# Minibinder design against endonuclease YncB

The target is endonuclease YncB, of the thermonuclease family, from Aquimonas voraii.

Target sequence: MGFFGREPVALVLLASMALPGCAPAQPSIVGQASVVDGDSLEIRGERIRLFGIDSPEARQTCTRDGRPWRCGQTAGQRLEALIGGRNLRCEPEDVDRYGRVVAVCYEGEIDLNGALVAEGLALAYRDFSRRYVPDEDAARSAGRGVWAPGVQFEPPW

Starting binder sequence: MREYSPIQLLLYMRRLARVLNPGLSDRMEEFYAEVAGGADADEIIRRAREEVGFTDEDIERVFRDP

All structures and effects described here are computed predictions rather than measurements.

Step 1. The starting binder is the first template, the best design so far, on which replacements are made. It takes glutamate 3 to glutamine and glycine 37 to aspartate in loops, and glutamine 8 to glutamate in helix 1. The old residues have no assignable contacts, since the template cannot be reliably placed on the target. Predicted binding after these replacements deteriorates. The variant cannot be placed either, so no structural reason is available, and the template stays.

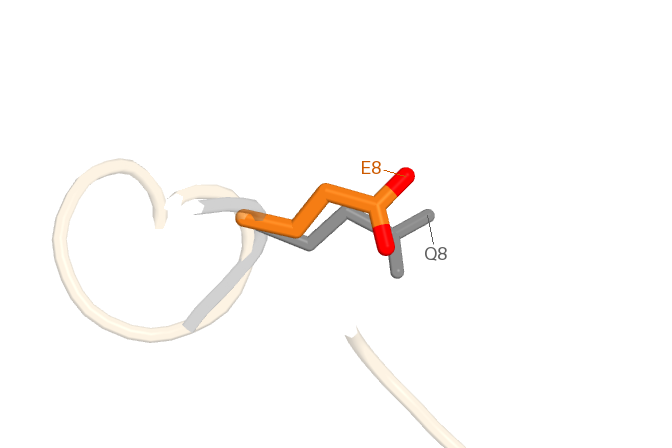
Glutamine 8 to glutamate, with the old binder laid onto the new pose, the old side chain gray and the new orange; target residues, blue in close-ups, are too distant to appear. Each close-up shows one of several predicted models, with close polar atoms joined by dashes; some don't hold up in repeat predictions, and the text doesn't count them.

Step 2. Helix 1, still without defined contacts, takes leucine 11 to valine, arginine 14 to lysine and arginine 15 to glutamine. With these replacements, the binder is predicted to end up binding worse. Its position remains uncertain, so the loss cannot be traced to any interaction, and the template is unchanged.

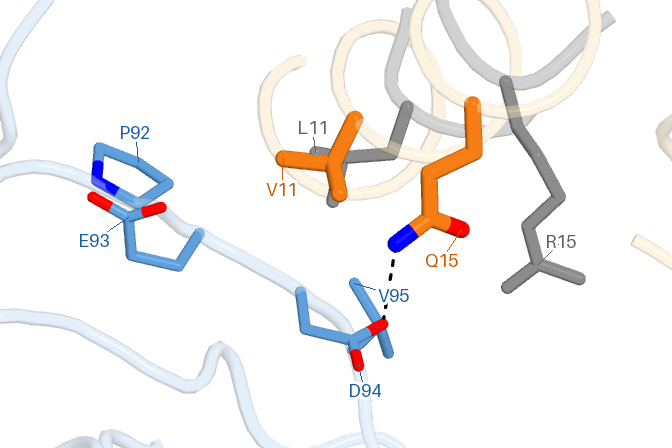
Leucine 11 to valine and arginine 15 to glutamine beside target Pro92 through Val95, with the old binder laid onto the new pose.

Step 3. The replacements are tyrosine 4 to phenylalanine in the opening loop, alanine 41 to valine in helix 3 and phenylalanine 63 to glutamate in helix 4, all at positions with no known target partner. In the prediction, this set favors complex formation, and it becomes the template. The binder now has a defined placement, with helix 1 against the target's strands. Yet its Phe4 and Val41 make no lasting contact, and Glu63 only grazes target Arg97, so their contacts do not explain the gain and none can be credited alone.

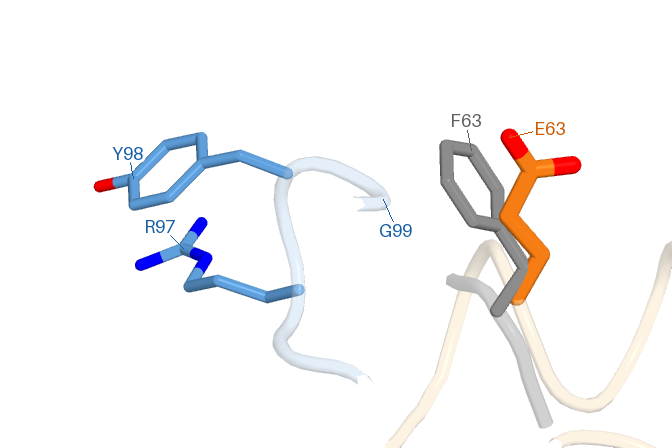
Phenylalanine 63 to glutamate, with target Arg97, Tyr98 and Gly99.

Step 4. Two loop replacements, serine 5 to aspartate and alanine 36 to lysine, accompany isoleucine 7 to threonine in helix 1. In the template, Ser5 hydrogen-bonds to target Glu46, Ile7 rests against target Ile29 and Pro92, and Ala36 lies along target Ala25, Gln26 and Pro27. The modelled interface afterward is much less stable, and the template stays. No reliable placement survives. Aspartate may repel Glu46, threonine offers less nonpolar surface, and lysine may crowd the target loop, but these effects cannot be separated.

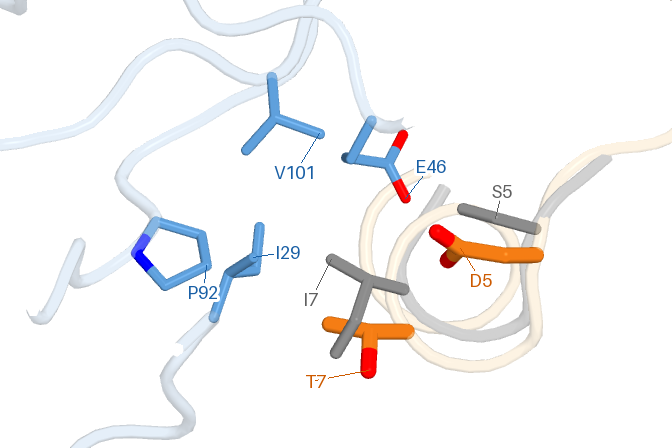
Isoleucine 7 to threonine and serine 5 to aspartate, overlaid on the template's pose, with target Ile29, Glu46, Pro92 and Val101.

Step 5. The single replacement is serine 25 to glutamine in helix 2, where the serine has no consistent target contact. Predicted binding of the target deteriorates, so Ser25 stays. The binder's placement becomes uncertain, which direct contacts do not explain; an effect on its own fold is one possibility.

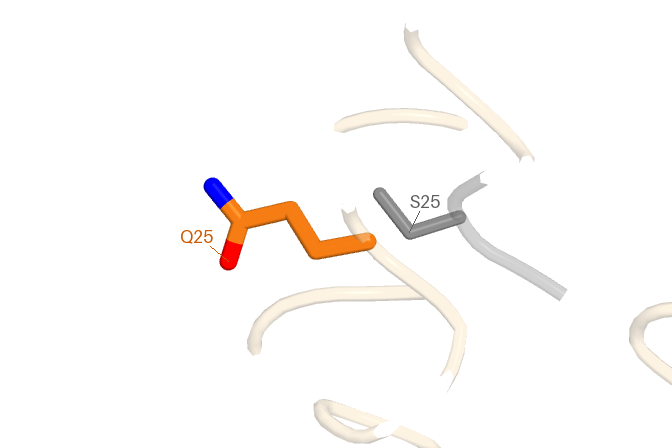
Serine 25 to glutamine, with no target residue near enough to draw.

Step 6. Helix 1 takes glutamine 8 to serine and tyrosine 12 to glutamate, and helix 4 takes glutamate 63 to asparagine. Beforehand, Gln8 hydrogen-bonds to the backbone of target Gly99, Tyr12 leans on target Val95, and Glu63 brushes target Arg97. As for this set, the binder is expected to bind far worse, and the template stands. The variant has no dependable position. Serine may be too short to reach Gly99, and charged glutamate is probably a poor partner for valine.

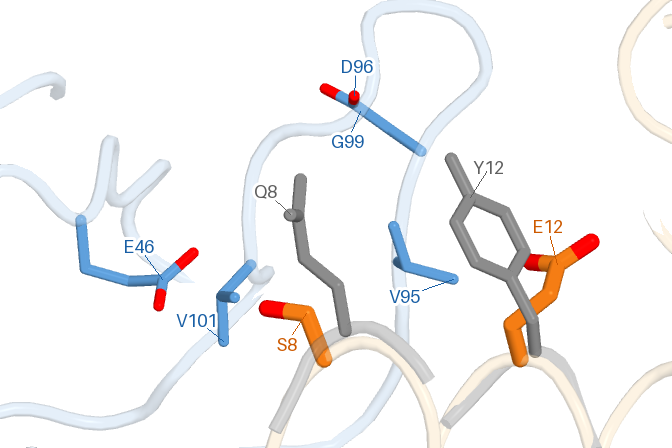
Glutamine 8 to serine and tyrosine 12 to glutamate, overlaid on the template's pose, with target Val95, Asp96 and Gly99.

Step 7. This step combines leucine 11 to lysine in helix 1, tyrosine 32 to glutamine in helix 2 and glycine 37 to isoleucine in a loop. Leu11 nestles among target Pro92, Asp94, Val95 and Val101, Tyr32 lies against target Pro27 and hydrogen-bonds to the Pro92 backbone, and Gly37 has no regular partner. The combination is predicted to strongly disfavor complex formation and is dropped. The binder no longer docks reliably. Placing a charge in Leu11's largely nonpolar site is a plausible cause, though the other replacements may contribute.

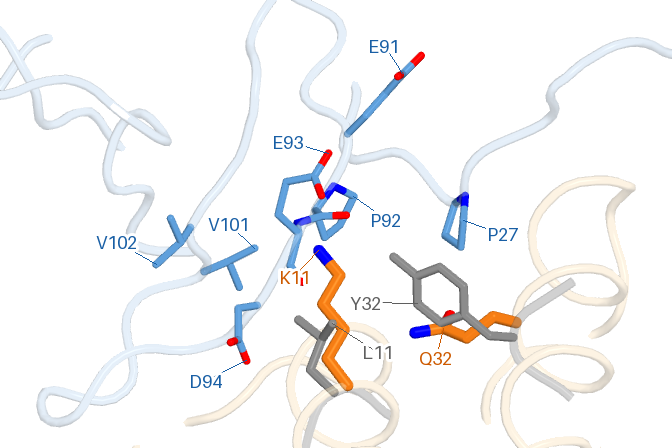
Leucine 11 to lysine and tyrosine 32 to glutamine, overlaid on the template's pose, with target Pro27, Pro92, Asp94 and Val101.

Step 8. Glutamine 8 to glutamate and leucine 11 to glutamine in helix 1 come with alanine 36 to leucine in a loop. The old residues meet, respectively, the target's Gly99 backbone, its patch around Pro92 and Val101, and its loop from Ala25 to Pro27. The computed interface is far less stable, so the template remains. New contacts cannot be assigned. Glutamate lacks glutamine's hydrogen-bond donor, glutamine at 11 brings a polar group to a greasy patch, and leucine may be too bulky at 36; any of these could matter.

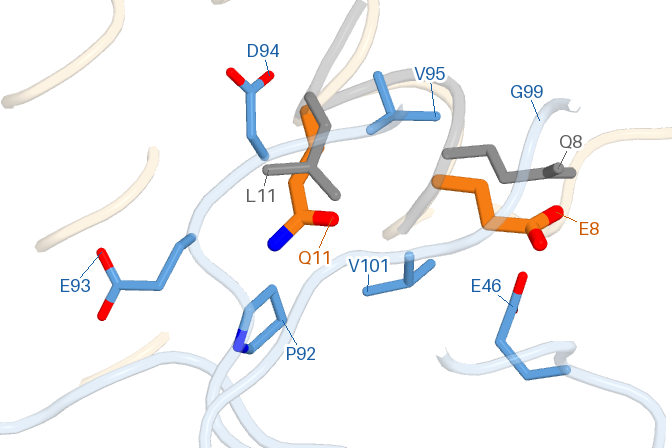
Leucine 11 to glutamine and glutamine 8 to glutamate, overlaid on the template's pose, with target Pro92, Val95, Gly99 and Val101.

Step 9. Glycine 38 to serine alters the loop between helices 2 and 3, at a position with no persistent target contact. Predicted binding after this replacement improves greatly, and the variant becomes the template. Ser38 does not engage the target either. Elsewhere, binder Ile7 leaves target Ile29, binder Val35 leaves target Pro27, and binder Tyr32 loses its hydrogen bond to target Pro92. These losses do not explain the gain; serine, being less flexible than glycine, may steady the loop.

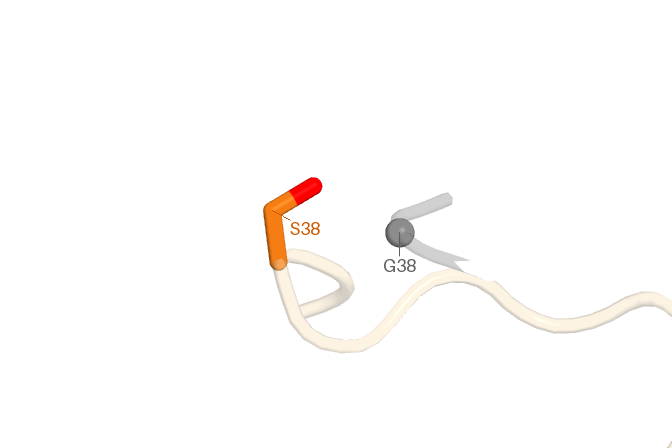
Glycine 38 to serine, with the old binder laid onto the new pose and no target residue within drawing range.

Step 10. Helix 1 takes tyrosine 12 to lysine and arginine 15 to asparagine, and helix 2 takes alanine 33 to valine. Tyr12 covers target Val95, Arg15 forms a salt bridge with target Asp94 and a hydrogen bond to the Val95 backbone, and Ala33 skims target Pro24 through Gln26. The binder ends up binding far worse in the prediction, and the template stays. Lys12 only grazes Val95, Asn15 makes just a hydrogen bond to Asp94, and Val33 brushes target Pro27. Losing the charge pair and the aromatic packing probably accounts for much of the drop.

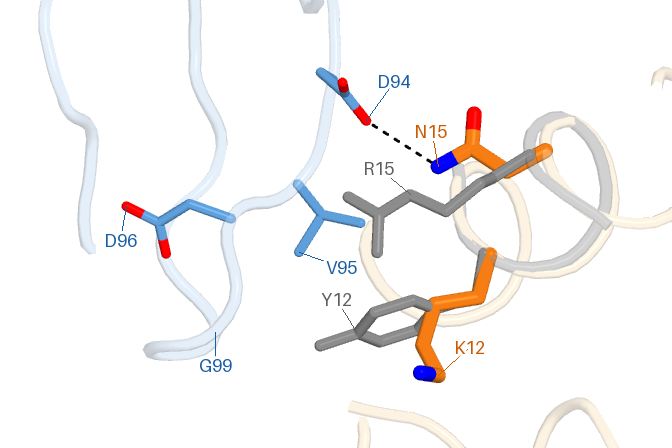
Arginine 15 to asparagine and tyrosine 12 to lysine, with target Asp94, Val95, Asp96 and Gly99.

Step 11. Tyrosine 12 to phenylalanine in helix 1 joins tyrosine 32 to methionine and alanine 33 to lysine in helix 2. The tyrosines rest on target Val95 and Pro27, respectively, and Ala33 lightly meets target Pro24 through Gln26. As modelled, the set strongly disfavors complex formation and is not kept. Phe12 and Met32 retain the same partners, Lys33 skims Pro24 and Ala25, and binder Ile7 regains target Ile29. Such similar contacts leave the loss unexplained, although the tyrosine hydroxyls, the ring at 32 or the added charge might matter.

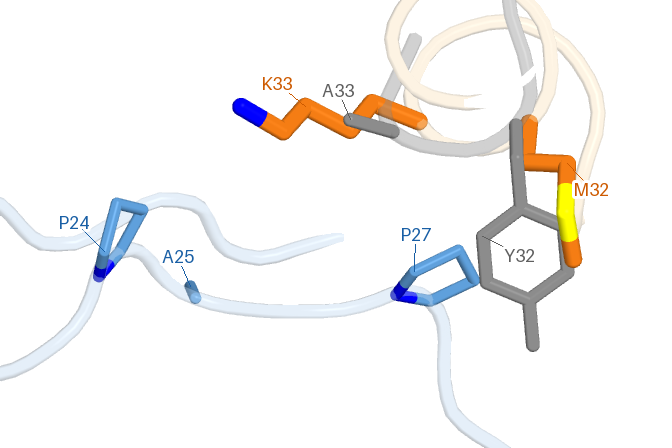
Tyrosine 32 to methionine and alanine 33 to lysine beside target Pro24, Ala25 and Pro27, with the old binder laid onto the new pose.

Step 12. The replacements are methionine 13 to leucine in helix 1, glutamate 34 to serine in helix 2 and glutamate 63 to phenylalanine in helix 4. Of the old residues, only Glu34 reaches the target, faintly, at Ala25. The interface afterward is predicted to be more stable, making this the template. None of the new residues holds a target contact, so the benefit may be indirect. The return to the starting Phe63 suggests that the glutamate from step 3 is dispensable.

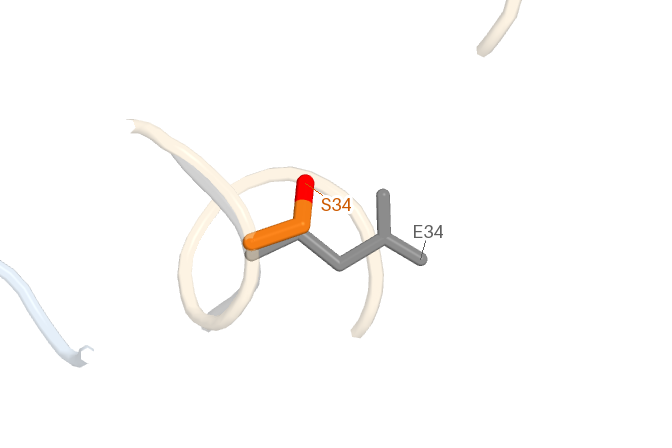
Glutamate 34 to serine, with no target residue close enough to show.

Step 13. This step makes serine 5 to threonine in the opening loop, tyrosine 12 to histidine in helix 1 and valine 52 to leucine in helix 3. Ser5 hydrogen-bonds to target Glu46, Tyr12 sits on target Val95, and Val52 has no stable target partner. Predicted binding deteriorates sharply, and the template is retained. Thr5 keeps the hydrogen bond and also presses against Glu46, His12 still meets Val95, and binder Ile7 trades Glu46 for target Ile29 and Val101. The contacts give no clear cause; histidine's smaller, more polar ring may cover the valine less well.

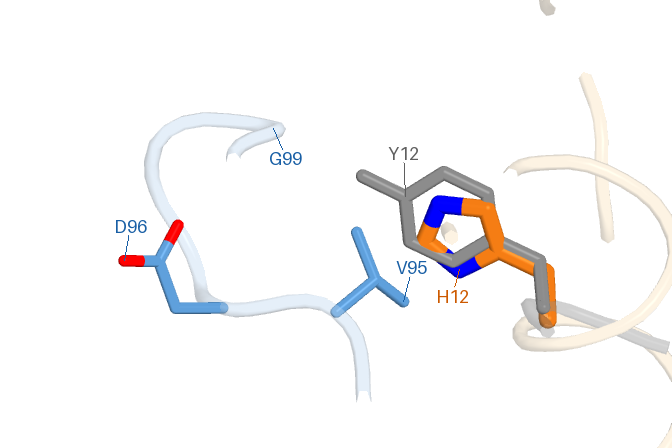
Tyrosine 12 to histidine, with target Val95, Asp96 and Gly99.

Step 14. Helix 1 takes isoleucine 7 to aspartate, glutamine 8 to lysine and tyrosine 12 to alanine. Ile7 fits against target Pro27, Glu46 and Pro92, Gln8 bonds to the target's Gly99 backbone, and Tyr12 covers target Val95. As for these replacements, the binder is computed to bind far worse, and they are discarded. Its position is no longer defined. Aspartate plausibly loses the proline packing and repels Glu46, while alanine would leave Val95 exposed; lysine's share is unknown.

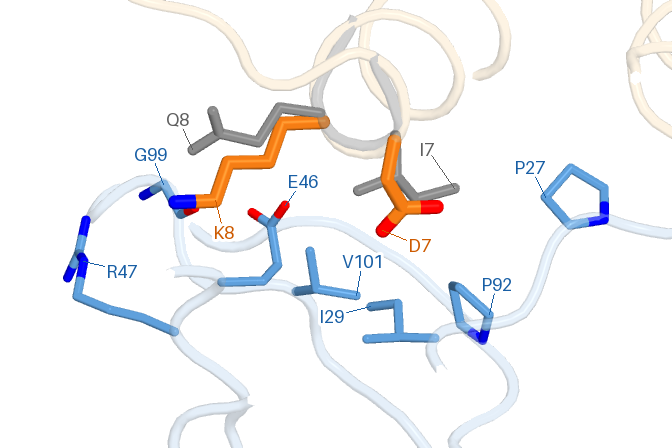
Isoleucine 7 to aspartate and glutamine 8 to lysine, overlaid on the template's pose, with target Pro27, Glu46, Pro92 and Gly99.

Step 15. Isoleucine 7 to leucine is made alone, at the helix 1 position that meets target Pro27, Glu46 and Pro92. It is predicted to strongly disfavor complex formation, so Ile7 stays. Leu7 keeps both prolines but exchanges Glu46 for target Ile29 and Val101, and binder Tyr12 gains a hydrogen bond to the backbone of target Asp96. Added contacts thus need not mean a better design. Since the two side chains match in size and are both nonpolar, isoleucine's branching close to the backbone probably suits this site.

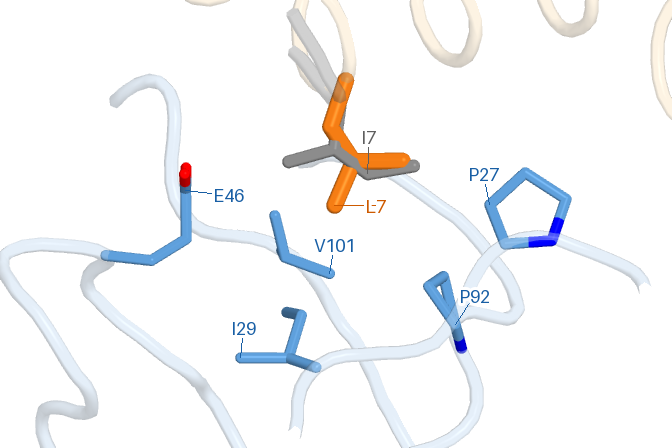
Isoleucine 7 to leucine, with target Pro27, Ile29, Glu46, Pro92 and Val101.

Step 16. Serine 5 to glutamate in the opening loop comes with glutamine 8 to tyrosine in helix 1 and tyrosine 32 to leucine in helix 2. The old residues engage target Glu46, Gly99 and Pro27, respectively. The modelled interface is less stable, and the template stands. The binder now sits differently: Glu5 forms a salt bridge with target Arg78 and touches Leu82, while Leu32 meets target Ala138 and makes a backbone hydrogen bond to Arg144. Tyr8 lies among target Leu82, Glu107, Ile110 and Ala115, hydrogen-bonding to Glu107 and the Leu82 backbone. Repulsion between binder Glu5 and target Glu46 may help drive the move.

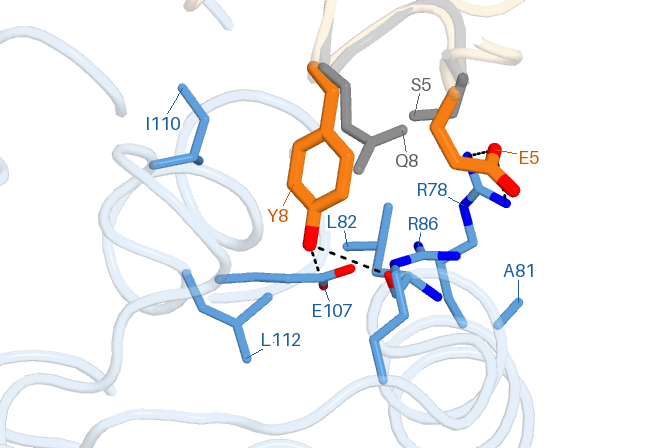
Glutamine 8 to tyrosine and serine 5 to glutamate beside target Arg78, Leu82, Glu107 and Ile110, with the old binder laid onto the new pose.

Step 17. Helix 1 takes leucine 11 to methionine, tyrosine 12 to histidine and arginine 15 to histidine. All three old residues touch target Val95; Leu11 also meets target Pro92, Asp94 and Val101, and Arg15 pairs with Asp94 and bonds to the Val95 backbone. Predicted binding deteriorates greatly, and the template stays. The variant cannot be placed with confidence. Histidine, short and mostly uncharged, is unlikely to sustain arginine's salt bridge, and packing at 11 and 12 may suffer too.

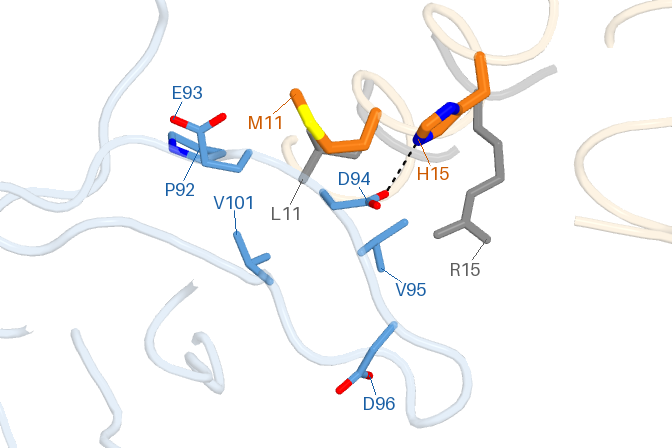
Leucine 11 to methionine and arginine 15 to histidine, with target Pro92 through Asp96 and Val101.

The best design is the template from step 12, predicted to bind far better than the start and with a confidently modelled interface. It carries tyrosine 4 to phenylalanine, methionine 13 to leucine, glutamate 34 to serine, glycine 38 to serine and alanine 41 to valine.

Final sequence: MREFSPIQLLLYLRRLARVLNPGLSDRMEEFYASVAGSADVDEIIRRAREEVGFTDEDIERVFRDP

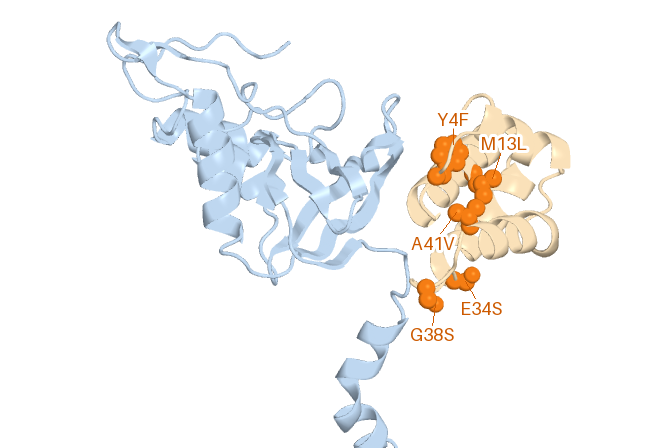
The whole final complex, with the target pale blue, the binder pale orange and the side chains that differ from the start as orange spheres.

The predictions favor a binder that lays helix 1 against the target's strands with a nonpolar center: isoleucine at 7 against target Pro27, Glu46 and Pro92, leucine at 11 among target Pro92, Asp94, Val95 and Val101, and tyrosine at 12 over Val95. From helix 2, Tyr32 adds a ring against Pro27. Around this center they favor a small hydroxyl side chain, Ser5, for target Glu46, an amide, Gln8, for the target's Gly99 backbone, and long positive side chains, Arg14 for the target's Glu93 backbone and Arg15 for Asp94 and Val95.

The predictions disfavor acidic residues at binder positions 5, 7 and 8, polar or charged ones at 11, bulk at 36, and the loss of Tyr12, Arg15 or Tyr32, although all of that evidence comes from combined replacements. Only Ile7 is tested alone among the interface residues, and even leucine there carries a large predicted cost. Every retained replacement lies outside the lasting contacts, with Ser38 the one isolated gain. The predictions therefore favor preserving the contact face and varying the supporting scaffold, with the caution from Ser25 that changes there can also weaken modelled binding.